Substitutions in a minibinder against the thioesterase YbgC

The binder covered a patch of the acyl-CoA thioesterase YbgC, from Pseudomonadota, made of two helices and the loop and strand near the N-terminus. The binder itself was a helical protein of 73 residues. Every structure and binding effect described here was computed, not measured.

Target sequence: MSRVPGVNFVLPIRVYYEDTDAAGVVYYASYLKFLERARTEWLRALGYEQRRLAGDFGVAFVARSISAEYLKPALLDDLLNVSSTIESVGRVQVVFGQNVLRESAQGVELLLTAKMRVACVDSARMKAAAMPEDVFQTFRILTSNRTGNRA

Starting binder: SEARFEAKKKEAKENAAFIKELMKEGTPPARRVAKVYAEQTLIAVEKLLKQKPDEELEKLEKALQEMKKKLNQ

In the starting model, the binder's second helix supplied the main contacts. Its P29, R32, V33 and V36 lay against the target's helices, while Y37 and Q40 reached the N-terminal stretch. Each trial was made from the best design so far, called the reference, and compared with it. All substitutions are in the binder.

Trial 1, E11Q/V33W, sharply decreased predicted affinity. V33 had nestled against the target's I141 and L142, whereas E11, in the first helix, only grazed the target's R3. The variant could not be placed reliably. Tryptophan was probably too bulky for the valine's site, though its effect was not isolated.

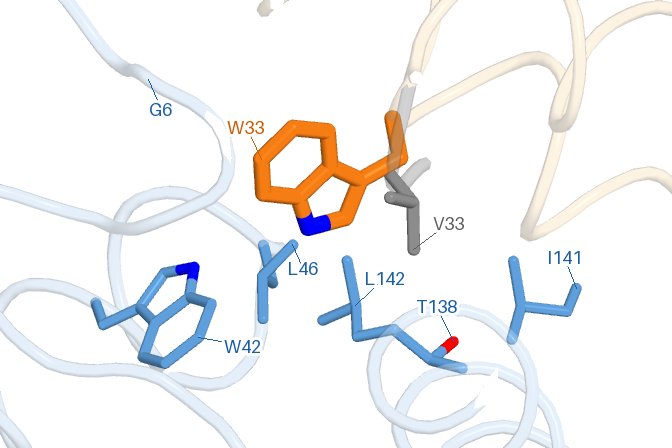
V33W (old side chain gray, new one orange) near the target's L46, I141 and L142 (blue). These views use one predicted model apiece and draw its polar contacts as dashes; some don't hold up in repeat predictions, and the text doesn't count them.

Trial 2, K8I/V33Q, was also predicted to impair binding severely. K8 had no lasting target contact, and again no dependable binding mode emerged. Glutamine would put a polar amide against hydrocarbon, so the two trials together suggested that position 33 preferred a compact, nonpolar residue.

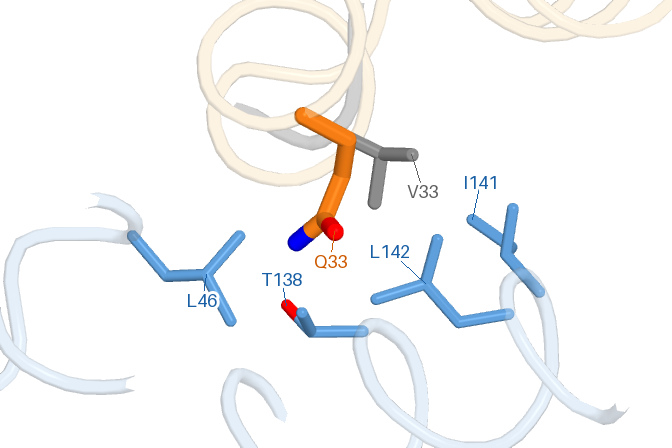
V33Q beside the target's I141 and L142.

Trial 3, K8G/M23I, was predicted to be harmless, ranking about level with the reference. Neither first-helix position engaged the target before or after, although the binder's Y37 gained a hydrogen bond to the backbone of the target's G6. The starting design remained the reference.

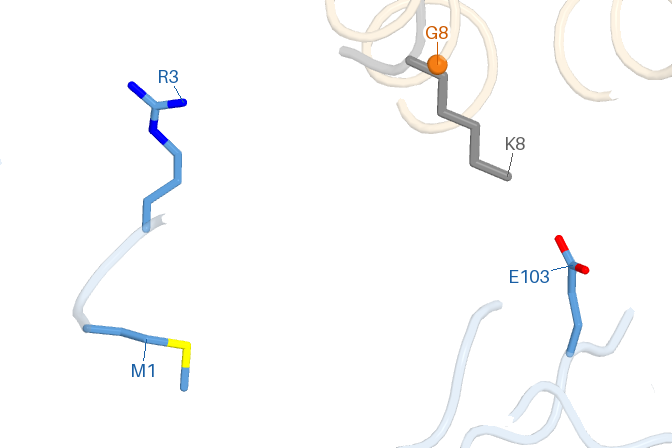
K8G with the target's M1, R3 and E103.

Trial 4, E25D/E58K, ranked better and became the reference. Position 25 in the first helix and position 58 in the third both stayed clear of the target. The binder's Y37 picked up contact with the target's N8, but the contacts offered no clear explanation for the gain.

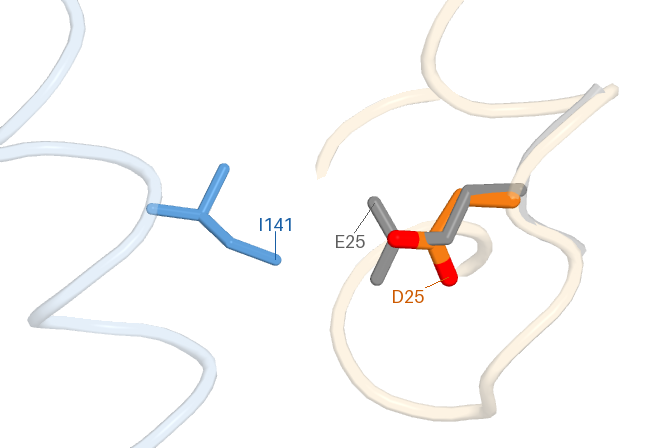
E25D and the target's I141.

Trial 5, N15D/Q40E, was computed to be strongly unfavorable. N15 had hydrogen-bonded to the backbone of the target's G6, while aspartate merely rested against P5. Q40 had lightly touched the target's N8 and F9, and glutamate lost even that. Both substitutions turned an amide into a carboxylate, which cannot donate a hydrogen bond and is costly to bury, so either could have been responsible.

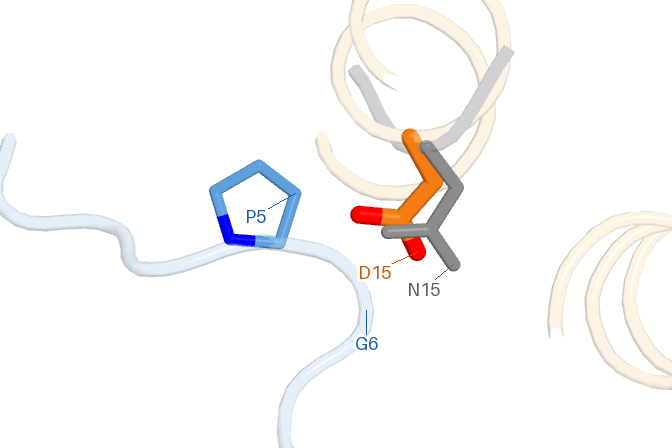
N15D by the target's P5 and G6.

Trial 6, N15W/A30R, left predicted affinity essentially unchanged and was not kept. Tryptophan gave up the bond to the target's G6 but lay against V4 and P5. Arginine made fuller contact with the target's I141 than alanine had, and Y37 gained a hydrogen bond to the target's W42. The N15 bond thus seemed dispensable, at least when other contacts took its place.

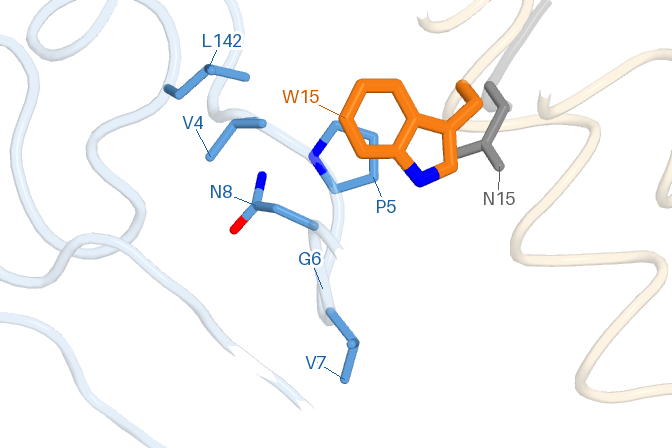
N15W alongside the target's V4, P5 and G6.

With R4L/P28E/Q40K in trial 7, predicted affinity decreased. Leucine lost the salt bridge between R4 and the target's E103. P28 had brushed the target's D134, but glutamate made no contact and may have been repelled by it. K40 did lean on the target's F9. Elsewhere, gains for the binder's F18, R32 and Y37 came with the loss of P29's contact with the target's T138 and R32's bond to the L46 backbone.

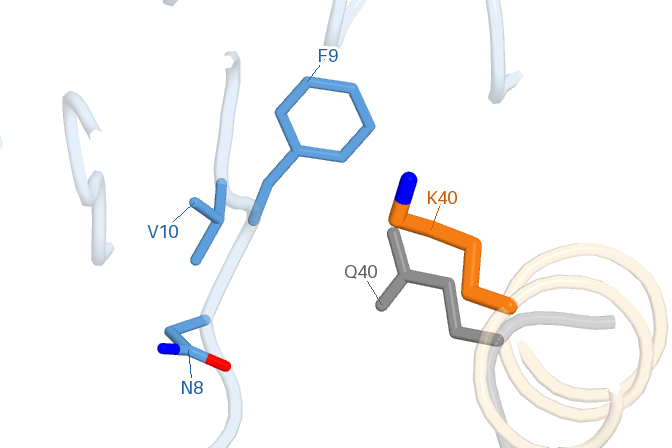
Q40K next to the target's N8, F9 and V10.

Trial 8, E21K/Y37Q, was predicted to improve binding and gave the next reference. Position 21 remained off the interface. Y37 had hydrogen-bonded to the target backbone at G6, V7 and N8 and touched L142, whereas glutamine kept only contact with V7. The binder's N15 also lost its bond to G6. In exchange, Q40 bonded to the target's V10 backbone, R32 bonded to T138, and F18 met V7. A smaller residue at 37 may have let its neighbors settle better, though the charge reversal at 21 could have contributed.

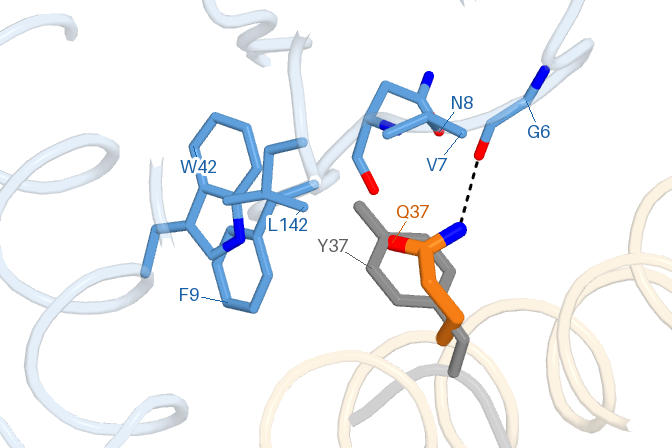
Y37Q facing the target's G6, V7 and N8.

Trial 9, F18V/P29I, ranked worse. F18 had covered the target's V4 and V7, and valine hardly reached V7. Isoleucine kept proline's contacts with the target's Q137 and T138 and added D134 and I141, but the nearby R32 lost its packing against L46 and Y48 and its bond to T138. The broader contact at 29 may have come at the arginine's expense.

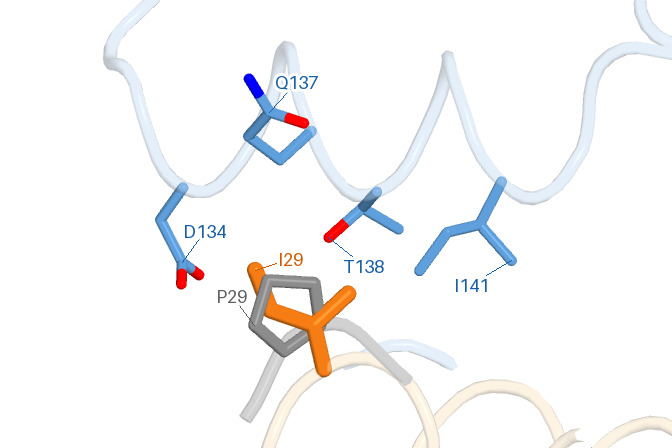
P29I among the target's D134, Q137, T138 and I141.

Trial 10, E14Y/F18W/R32Y, brought a large decrease in predicted affinity, and the model found no convincing complex. E14 had only skimmed the target's P5, and F18 had lain on V4 and V7. R32 had done much more, resting against the target's L46 and Y48, hydrogen-bonding to Y48, T138 and the L46 backbone, and forming a salt bridge with D134. Tyrosine could not supply that charge, although the other new aromatics may also have interfered.

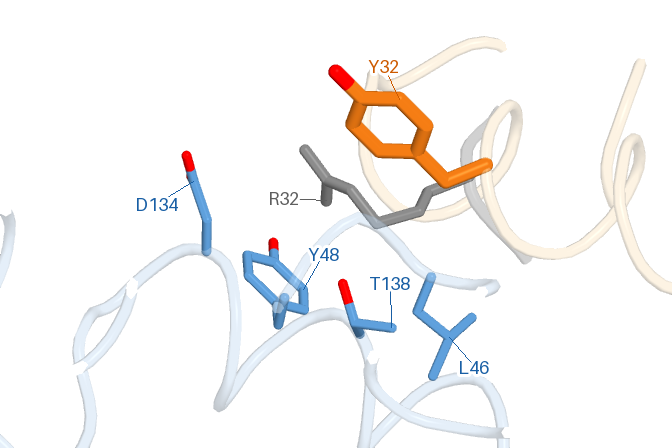
R32Y with the target's L46, Y48, D134 and T138.

Trial 11, E11F/R32W, was predicted to be very harmful and likewise left the binder's position uncertain. E11 had no persistent contact in this reference, which made the loss of R32 the likelier cause. A rigid ring is a poor stand-in for a flexible chain with a charged, hydrogen-bonding tip.

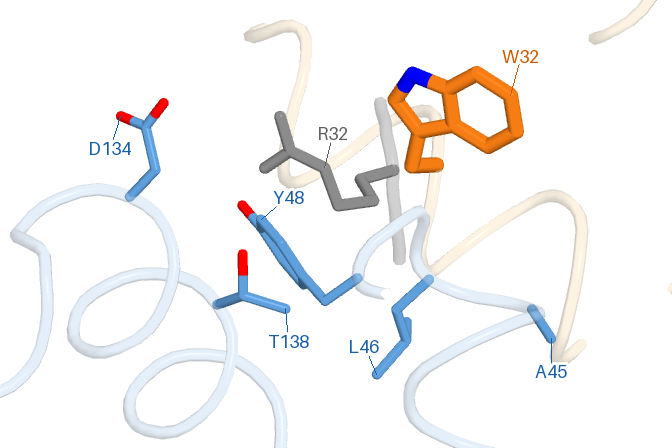
R32W near the target's L46, Y48 and D134.

Trial 12, F18L/Q40V, was computed to be unfavorable. Leucine left the target's V4 and V7 for N145. Valine lost both Q40's contact with the target's F9 and its bond to the V10 backbone, and the binder's V36 came away from F9 too. Shortening these side chains apparently loosened the hold on the N-terminal stretch.

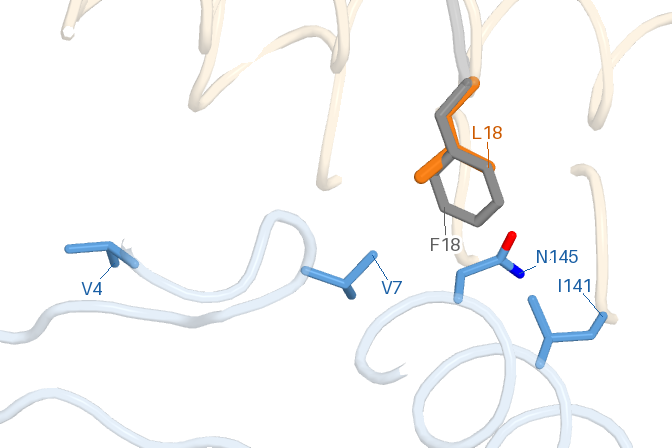
F18L with the target's V4, V7 and N145.

Predicted affinity decreased for L22W/R32N in trial 13. L22 had just reached the target's I141, and tryptophan lay against both I141 and V7, while F18 lost V7. Asparagine kept its contact and backbone bond with the target's L46 but no longer engaged Y48, T138 or D134, presumably because it was short and neutral.

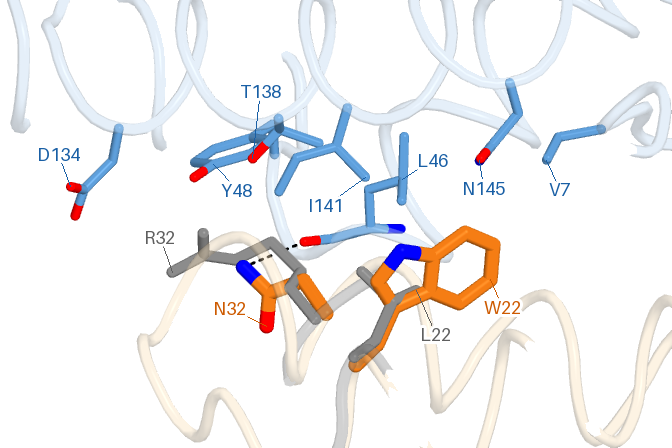
R32N and L22W with the target's V7, L46, D134 and I141.

Trial 14, R32E/Q37N, ranked far worse, with no trustworthy bound arrangement. Glutamate put a negative charge where arginine had paired with the target's D134, a likely source of repulsion. Shortening Q37 may also have cost its contact with the target's V7.

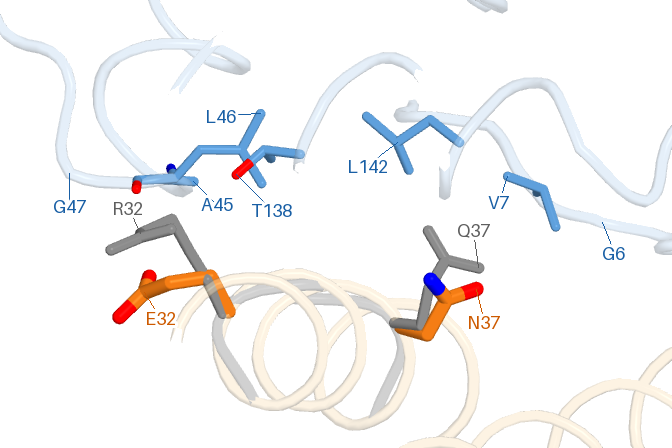
R32E and Q37N, superimposed on the earlier design's pose, with the target's V7, L46 and T138.

Trial 15, P28R/Q37T/A44K, increased predicted affinity and replaced the reference. Threonine traded glutamine's contact with the target's V7 for a close fit against G6 and a hydrogen bond to its backbone. N15 regained its own bond to G6, and F18 moved there from V4 and V7, while R32 lost its bond to T138. R28, like proline, only brushed the target's D134, and K44 made a faint new contact with N8. Glycine leaves its backbone accessible, which plausibly suited a short hydroxyl side chain, but the credit could not be divided among the substitutions.

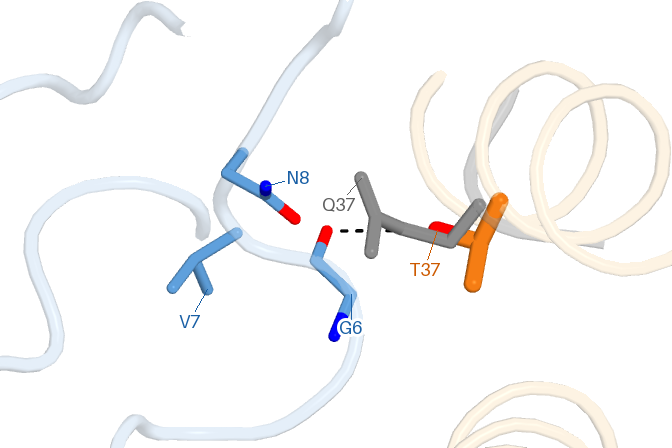
Q37T beside the target's G6, V7 and N8.

Trial 16, R32E/T37I, was predicted to impair binding greatly. Of the arginine's interactions with the target's L46, Y48 and D134, glutamate retained only a glancing touch on L46. Isoleucine, lacking a hydroxyl, lost the G6 bond and lay against the target's V7. A new salt bridge from the binder's K8 to the target's E103 did not make up for this.

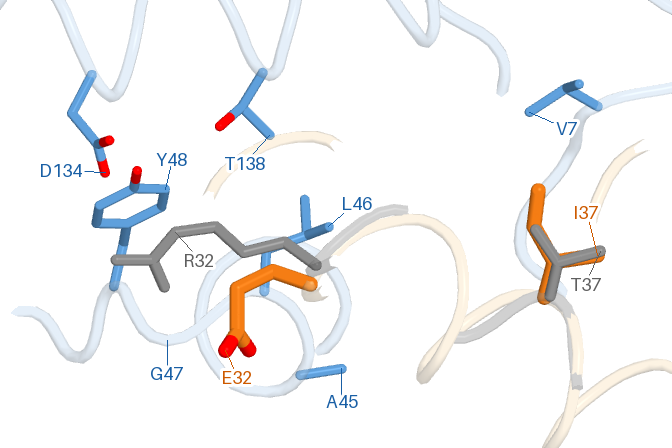
R32E and T37I with the target's V7, L46, Y48 and D134.

Trial 17, R32N/K44R, ranked worse. Asparagine preserved only the bond to the target's L46 backbone. R44 hydrogen-bonded to the target's N8, including its backbone, where lysine had scarcely reached, but T37 and F18 left G6, with F18 shifting to V7. As in trial 13, new contacts elsewhere did not appear to offset the missing R32.

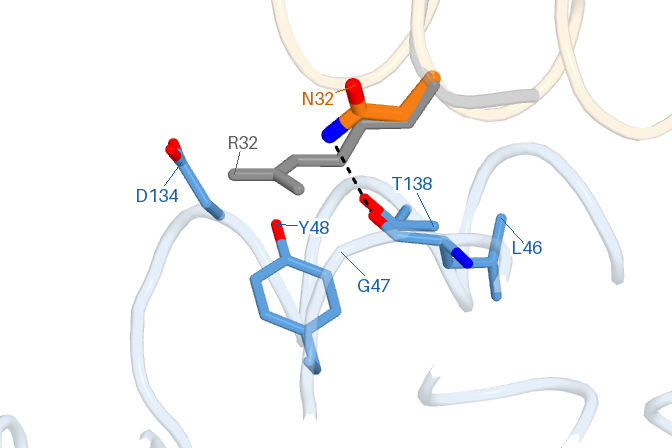
R32N near the target's L46, Y48 and D134.

The best design was therefore the one from trial 15, carrying E21K/E25D/P28R/Y37T/A44K/E58K. It ranked far better than the start, and its interface was predicted with confidence.

Final binder: SEARFEAKKKEAKENAAFIKKLMKDGTRPARRVAKVTAEQTLIKVEKLLKQKPDEELKKLEKALQEMKKKLNQ

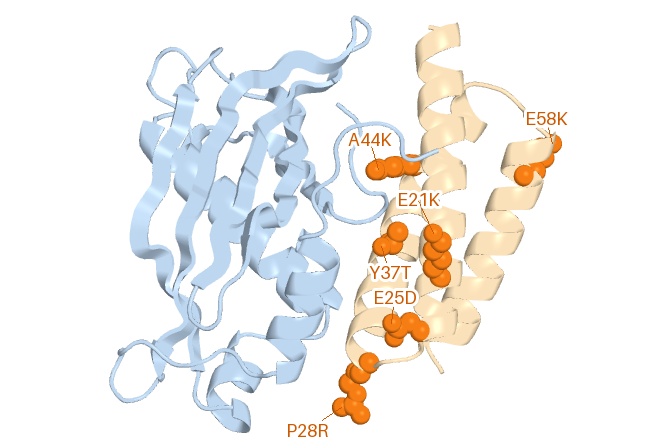
The final complex, with the target pale blue, the binder pale orange and the side chains changed from the start as orange spheres.

Against this target, the predictions favored an arginine at binder position 32, long enough to lie along the target's L46 and Y48 and charged to pair with D134. They favored compact nonpolar residues around it, with V33 on the target's I141 and L142, V36 on F9, A45 and L46, and P29 on Q137 and T138, although V36 was never varied. The target's N-terminal stretch was best served by backbone hydrogen bonds, from the binder's T37 and N15 to G6 and from Q40 to V10, with F18 covering P5 and G6.

The predictions disfavored variants with aromatic, acidic or short residues at 32, tryptophan or glutamine at 33, smaller aliphatics at 18, acids at both 15 and 40, or any tested replacement of Q40. Since substitutions always came in groups, these preferences were inferences, best supported at position 32, where every variant lacking the arginine ranked worse.